Student: The target is nuclear transport factor 2, with this sequence: MDMLNPQFEEIGKEFVNHYFQCFNTGRNELAALYKDISMMSFENDQCRGTSQIIERLNKLPQTVVHKCLSLDIQPTPNNGILILVCGDIIIEENKPLKFCRTFHLCPLPSGGYFIFNDLFRFCIS

The starting minibinder is: MTAEERVERIFRERPQLREMDDSLPEPDDKVIFQAALRNMSDEERDELIERYAANGGKFPMKLLSQ

Predicted structure:
């Protein structure tokens, strides 16, 4: 696997922090992280492309806080990064719910990353 | 057992929770509510039913907060 990113762990950690910070401070700005070829699964709903993905995220209430309790990061072929996040999602003033979210990041020619796949599910604990 | 099957079992065992779910105006409110139900104990579900009835059948997201 000659095309593995040696900085995958550092990049993955920074990405997760950025993603969930933006989720509450500028959710619409997350659109820049997706492309028309991106897919997001939100429970049983599948969304394709930036417009559907952002529309789906905006159906969640305004105040949503993620507490990332577990983080697993691995390199993929072609300098990609696979991320698994598990933790608590706090929606408005409700009790925390368990969630897991998976990101597959792919490199851009410009040197950054975009989200190719995004899987979200509320978990049973 | 799938998440959907688990929710149907919860609704079968406590029909009042199905009535609450049916009262929600938006599909995403139902997704969040059903996720919350799957993570509650039976005691917590009973308490939720009592709060909902006492609060005039208002939206359960407000009822999930302490």
């Amino acid at each position: 696997m000659d095309m593995l990113n040696p900085q995958f762990e550092e990049i993955g950690k920074e990405f997760v922090n950025h993603y969930f910070q933006c989720f509450n401070t500028g959710r619409n700005e997350l659109a820049a992280l997706y492309k028309d070829i991106s897919m997001m699964s939100f429970e049983n709903d599948q969304c394709r492309g930036t417009s559907q993905i952002i529309e789906r995220l905006n159906k969640l209430p305004q105040t949503v806080v993620h507490k990332c309790l577990s983080l697993d990061i691995q390199p993929t072929p072609n300098n990609g990064i696979l991320i698994l996040v598990c933790g608590d999602i706090i929606i408005e003033e409700n009790k925390p719910l368990k969630f897991c979210r998976t990101f597959h990041l792919c490199p851009l020619p410009s040197g950054g990353y975009f989200i190719f796949n995004d899987l979200f599910r509320f978990c049973i604990s | 057992m799938t998440a959907e099957e688990r929710v149907e079992r919860i609704f079968r065992e406590r029909p009042q929770l199905r009535e609450m779910d049916d009262s929600l105006p938006e599909p995403d409110d139902k997704v969040i509510f059903q996720a919350a139900l799957r993570n509650m104990s039976d005691e917590e579900r009973d308490e939720l039913i009592e709060r909902y009835a006492a609060n005039g059948g208002k939206f359960p997201m407000k009822l999930l907060s302490q």

Tutor: All structures and binding changes here are computed rather than measured, reflecting how a prediction model rates each variant's interface.

Student: What does R6→Y/A35→M do to the binder?

Tutor: R6, in helix 1, rests against target I124, and A35, in helix 3, against target F122. The pair is predicted to bind worse. The model cannot place this design reliably, and neither mutation can be blamed alone.

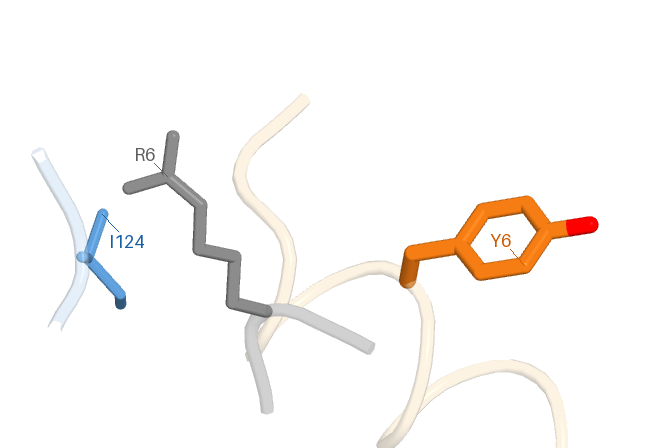
R6→Y overlaid on the earlier pose near target I124, with the old side chain gray, the new one orange and the target blue. Only one of the repeated predictions is pictured each time, with dashes for its possible hydrogen bonds; only those that persist from model to model count as bonds in the text.

Student: And K62→H?

Tutor: K62, in a binder loop, grazes target N94. Computed binding goes down. No dependable pose emerges, and so faint a contact hardly explains the loss.

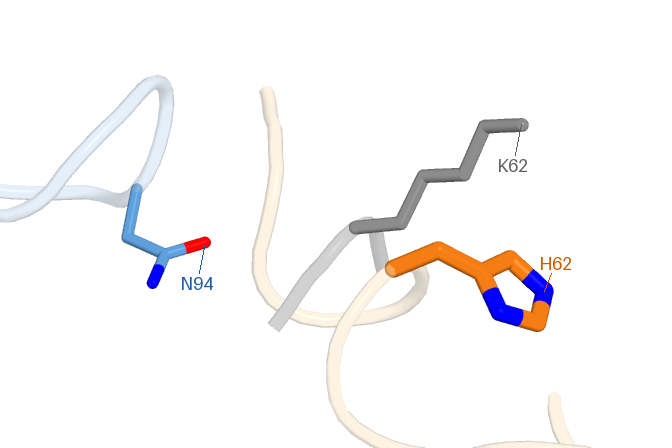
K62→H beside target N94.

Student: What about R18→K?

Tutor: R18, in helix 2, has no steady contact with the target. Lysine ranks lower, with an uncertain pose. The charge is unchanged, and the contacts offer no explanation.

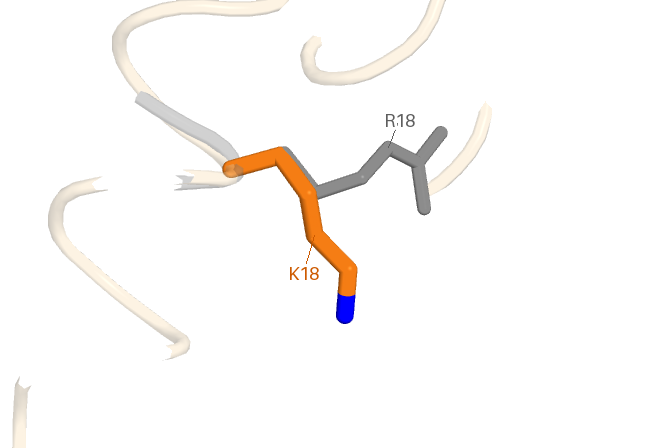
R18→K, with no target residue near enough to draw.

Student: How does R6→L fare?

Tutor: This replaces the arginine lying against target I124, and the calculation disfavors it. Its contacts cannot be read reliably, but a hydrophobic side chain apparently is not enough here.

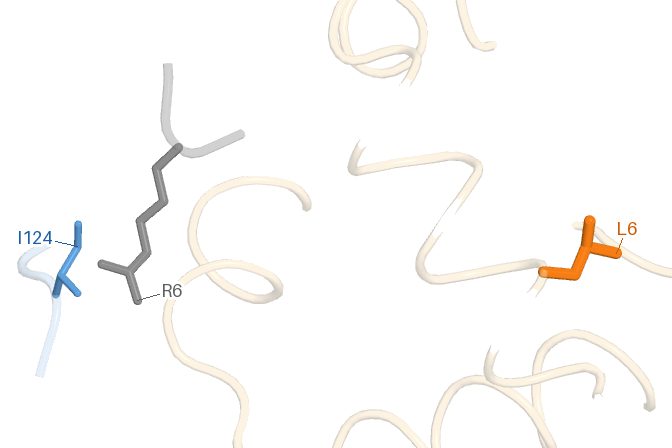
R6→L overlaid on the earlier pose near target I124.

Student: And D28→W/N39→Y?

Tutor: Both are in helix 3. D28 forms a salt bridge with target R56, touches K59 and lies near the like-charged D45, while binder N39 hydrogen-bonds to target S125. The pair is predicted to be damaging, with no clear placement. Trading polar contacts for bulky rings may be costly at either site.

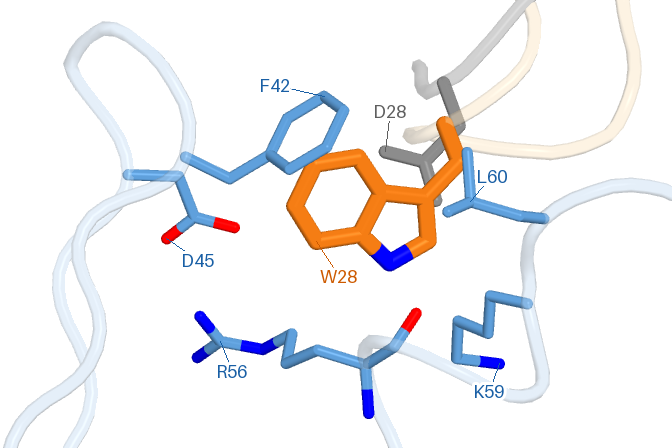
D28→W among target F42, D45, R56, K59 and L60.

Student: What happens with A35→L/N39→Q?

Tutor: A35 meets target F122, and N39 bonds to target S125. This design ranks lower and has no trustworthy pose. Leucine might crowd the interface, though the pair does not isolate that.

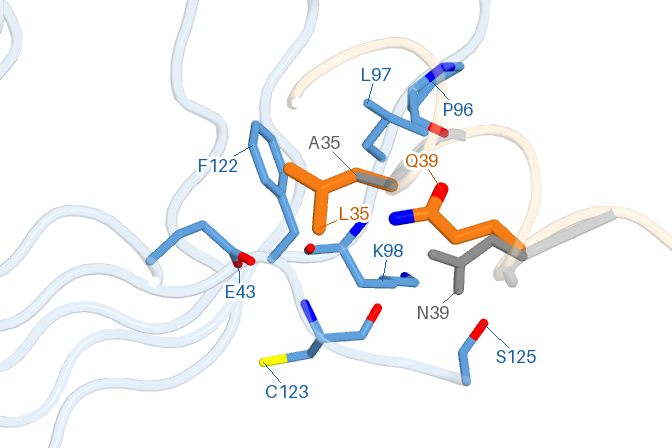
A35→L/N39→Q overlaid on the earlier pose, near target L97, K98, F122, C123 and S125.

Student: And L64→W/Q66→Y?

Tutor: These residues in the binder's tail lie against target N94 and K95, respectively. Computed binding falls. Where the rings would sit is uncertain, so the cause stays open.

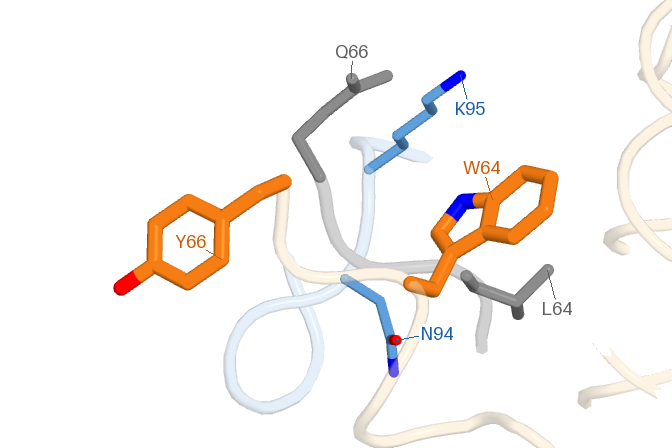
L64→W/Q66→Y overlaid on the earlier pose beside target N94 and K95.

Student: What about I32→M?

Tutor: I32, in helix 3, contacts I91 on a target strand. Methionine is disfavored, and the binder's position is unresolved. A flexible chain may fill this spot less well than branched isoleucine.

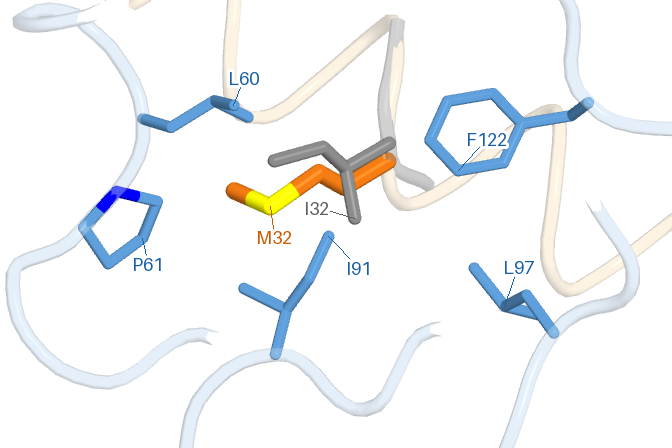
I32→M near target L60, P61, I91, L97 and F122.

Student: How does A36→H/N39→Q compare?

Tutor: The baseline is still the starting design, where A36 in helix 3 brushes target L97 and N39 bonds to target S125. This design is predicted to bind far better and becomes the baseline. Binder H36 and A35 now both press against target L97. Q39 leaves target S125, lies along L97 and K98, and hydrogen-bonds to the backbone of K98 and C123. Glutamine's longer reach and histidine's added surface plausibly anchor the helix, but the credit belongs to the pair.

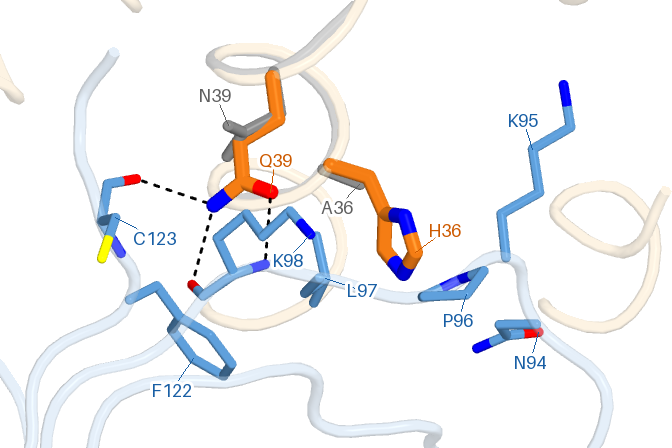
A36→H/N39→Q with target K95, L97, K98, F122 and C123.

Student: What does V31→L do?

Tutor: In this baseline, V31 in helix 3 only skims target E43 and F122. Computed binding goes up, and the mutation is carried forward. Leucine settles against both and reaches target F42, so its extra length probably fills a gap beside the aromatic rings.

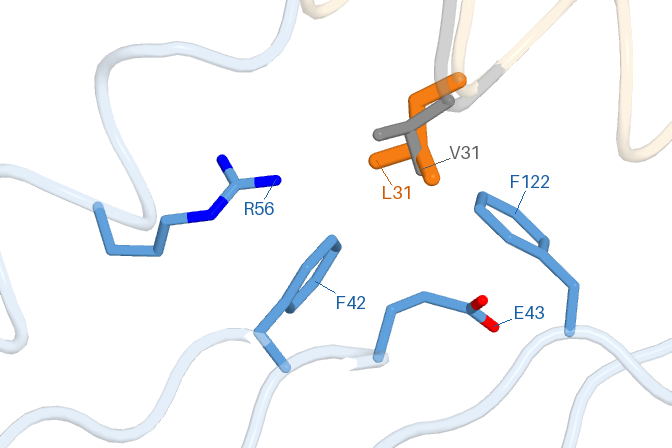
V31→L among target F42, E43, R56 and F122.

Student: And D28→Y?

Tutor: D28 still pairs with target R56 and touches K59. Tyrosine is predicted to be tolerated, ranking about level, so the baseline keeps aspartate. The ring contacts target F42, R56, K59 and L60, and tyrosine hydrogen-bonds to D45. However, the salt bridge goes, binder L31 loses target E43 and F122, and binder H36 loses target K95. The gains and losses seem to cancel.

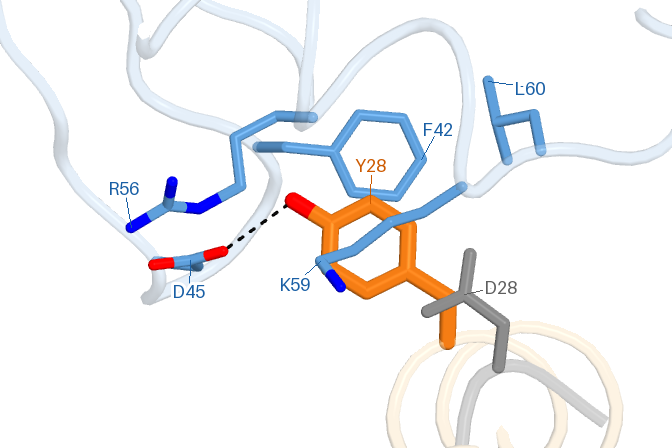
D28→Y among target F42, D45, R56, K59 and L60.

Student: What about R6→H?

Tutor: R6 still leans on target I124. Histidine is predicted to be advantageous and joins the baseline. It only grazes I124, so the contacts do not explain the gain. Leucine and tyrosine appeared in a different background, which limits comparison.

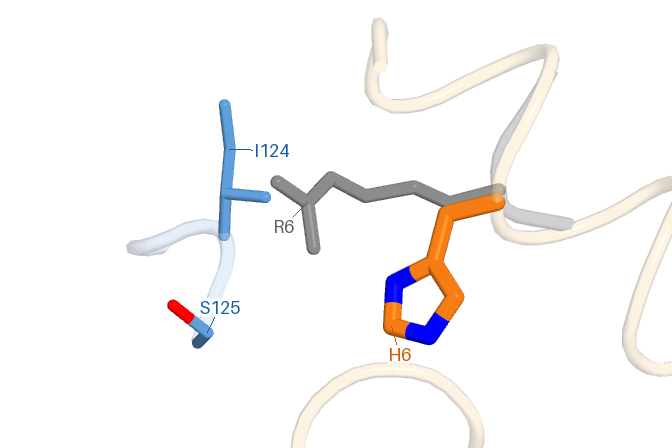
R6→H near target I124 and S125.

Student: How does H36→F fare?

Tutor: H36 sits against target K95 and L97. Phenylalanine ranks far lower. It keeps both contacts and adds target N94, while binder R38 gains a salt bridge to target E43, so lost contacts are not the explanation. Perhaps this loop edge suits a smaller, more polar ring.

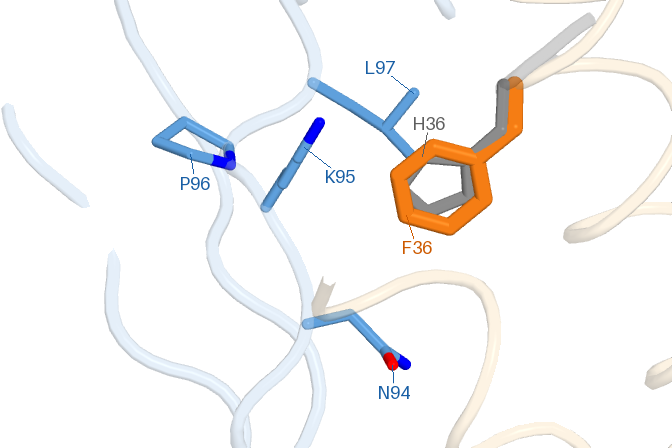
H36→F beside target N94, K95, P96 and L97.

Student: And I32→V/L64→F?

Tutor: I32 touches target P61 and I91. L64 touches target N94 and shares a backbone hydrogen bond with K95. Computed binding drops sharply. V32 keeps target I91 but loses P61. F64 retains leucine's contacts and adds packing against target K95, and binder K62 gains a salt bridge to target E93. Shortening residue 32 may leave a cavity, although the phenylalanine could also be responsible.

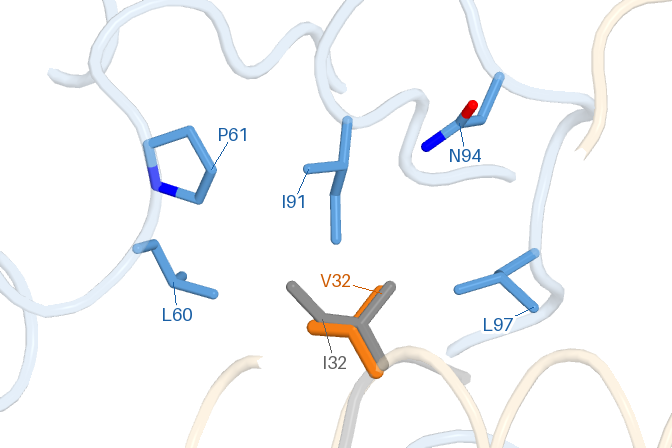
I32→V near target L60, P61, I91, N94 and L97.

Student: What does A35→L do alone?

Tutor: A35 nestles against target L97 and F122. The calculation strongly disfavors leucine. It keeps both contacts and reaches target I124, as binder R38 and Q39 now do. Meanwhile, binder A3 loses target I124, binder E4 loses its hydrogen bond to target N44, and binder L31 loses target F42. The bulk likely shifts the binder out of place, which fits the earlier pairs containing methionine or leucine here.

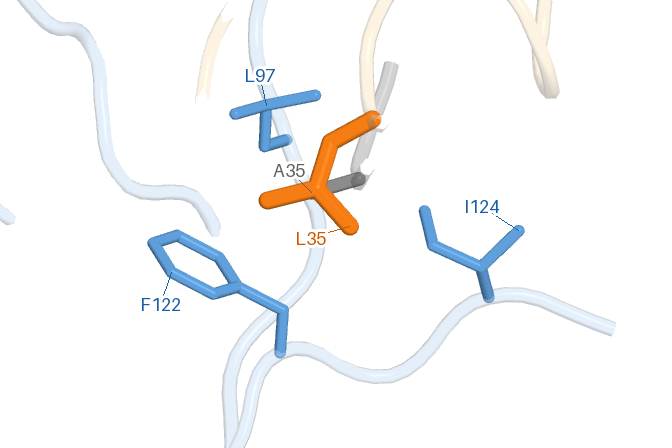
A35→L beside target L97, F122 and I124.

Student: And R38→E/L64→I?

Tutor: R38, in helix 3, lightly touches target E43, F122, C123 and I124, while L64 meets target N94 and the K95 backbone. This design is predicted to bind far worse. I64 preserves leucine's contacts, and the E38 backbone hydrogen-bonds to target S125. A negative charge near target E43 may be repelled, but the two mutations cannot be separated.

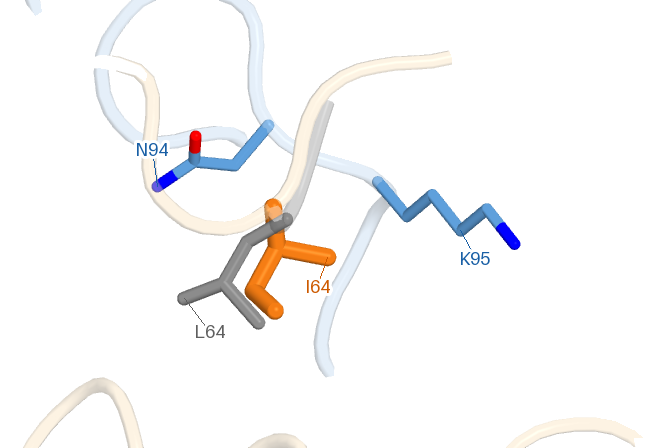
L64→I beside target N94 and K95.

Student: Which design ranks highest overall?

Tutor: The one carrying R6→H/V31→L/A36→H/N39→Q. It is predicted to bind far better than the start, with a confidently modelled interface. Its sequence is: MTAEEHVERIFRERPQLREMDDSLPEPDDKLIFQAHLRQMSDEERDELIERYAANGGKFPMKLLSQ

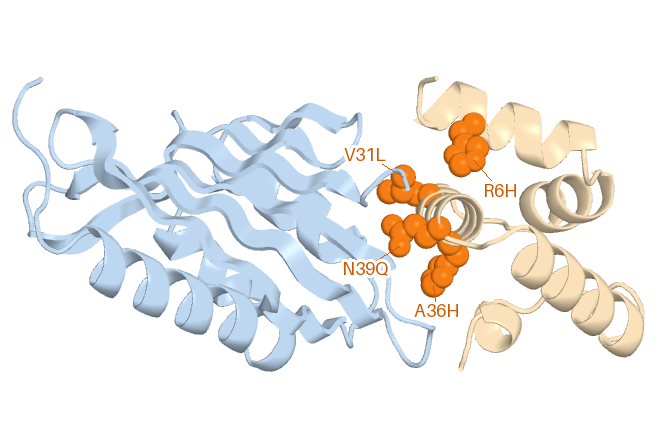
The whole final complex, with the target pale blue, the binder pale orange and side chains that differ from the start as orange spheres.

Student: What does this target want from a binder?

Tutor: The predictions favor a helix fitted closely to the hydrophobic strand residues F42, I91, L97 and F122 of the target. On the binder, that means leucine at 31, isoleucine at 32 and a small alanine at 35. They also favor H36 together with Q39, which bonds to the target's backbone, and histidine over arginine at 6. Position 28 accepts either aspartate's salt bridge or tyrosine's packing. At the edges, binder E4 bonds to target N44, and binder L64 and Q66 follow the target loop from N94 to P96.

The calculations argue against bulk at 35, phenylalanine at 36 and methionine at 32. Less certainly, since these come from paired mutations, they disfavor valine at 32, an acid at 38 and aromatic rings in the tail. Throughout, side chains sized to their sites appear to matter more than added contacts.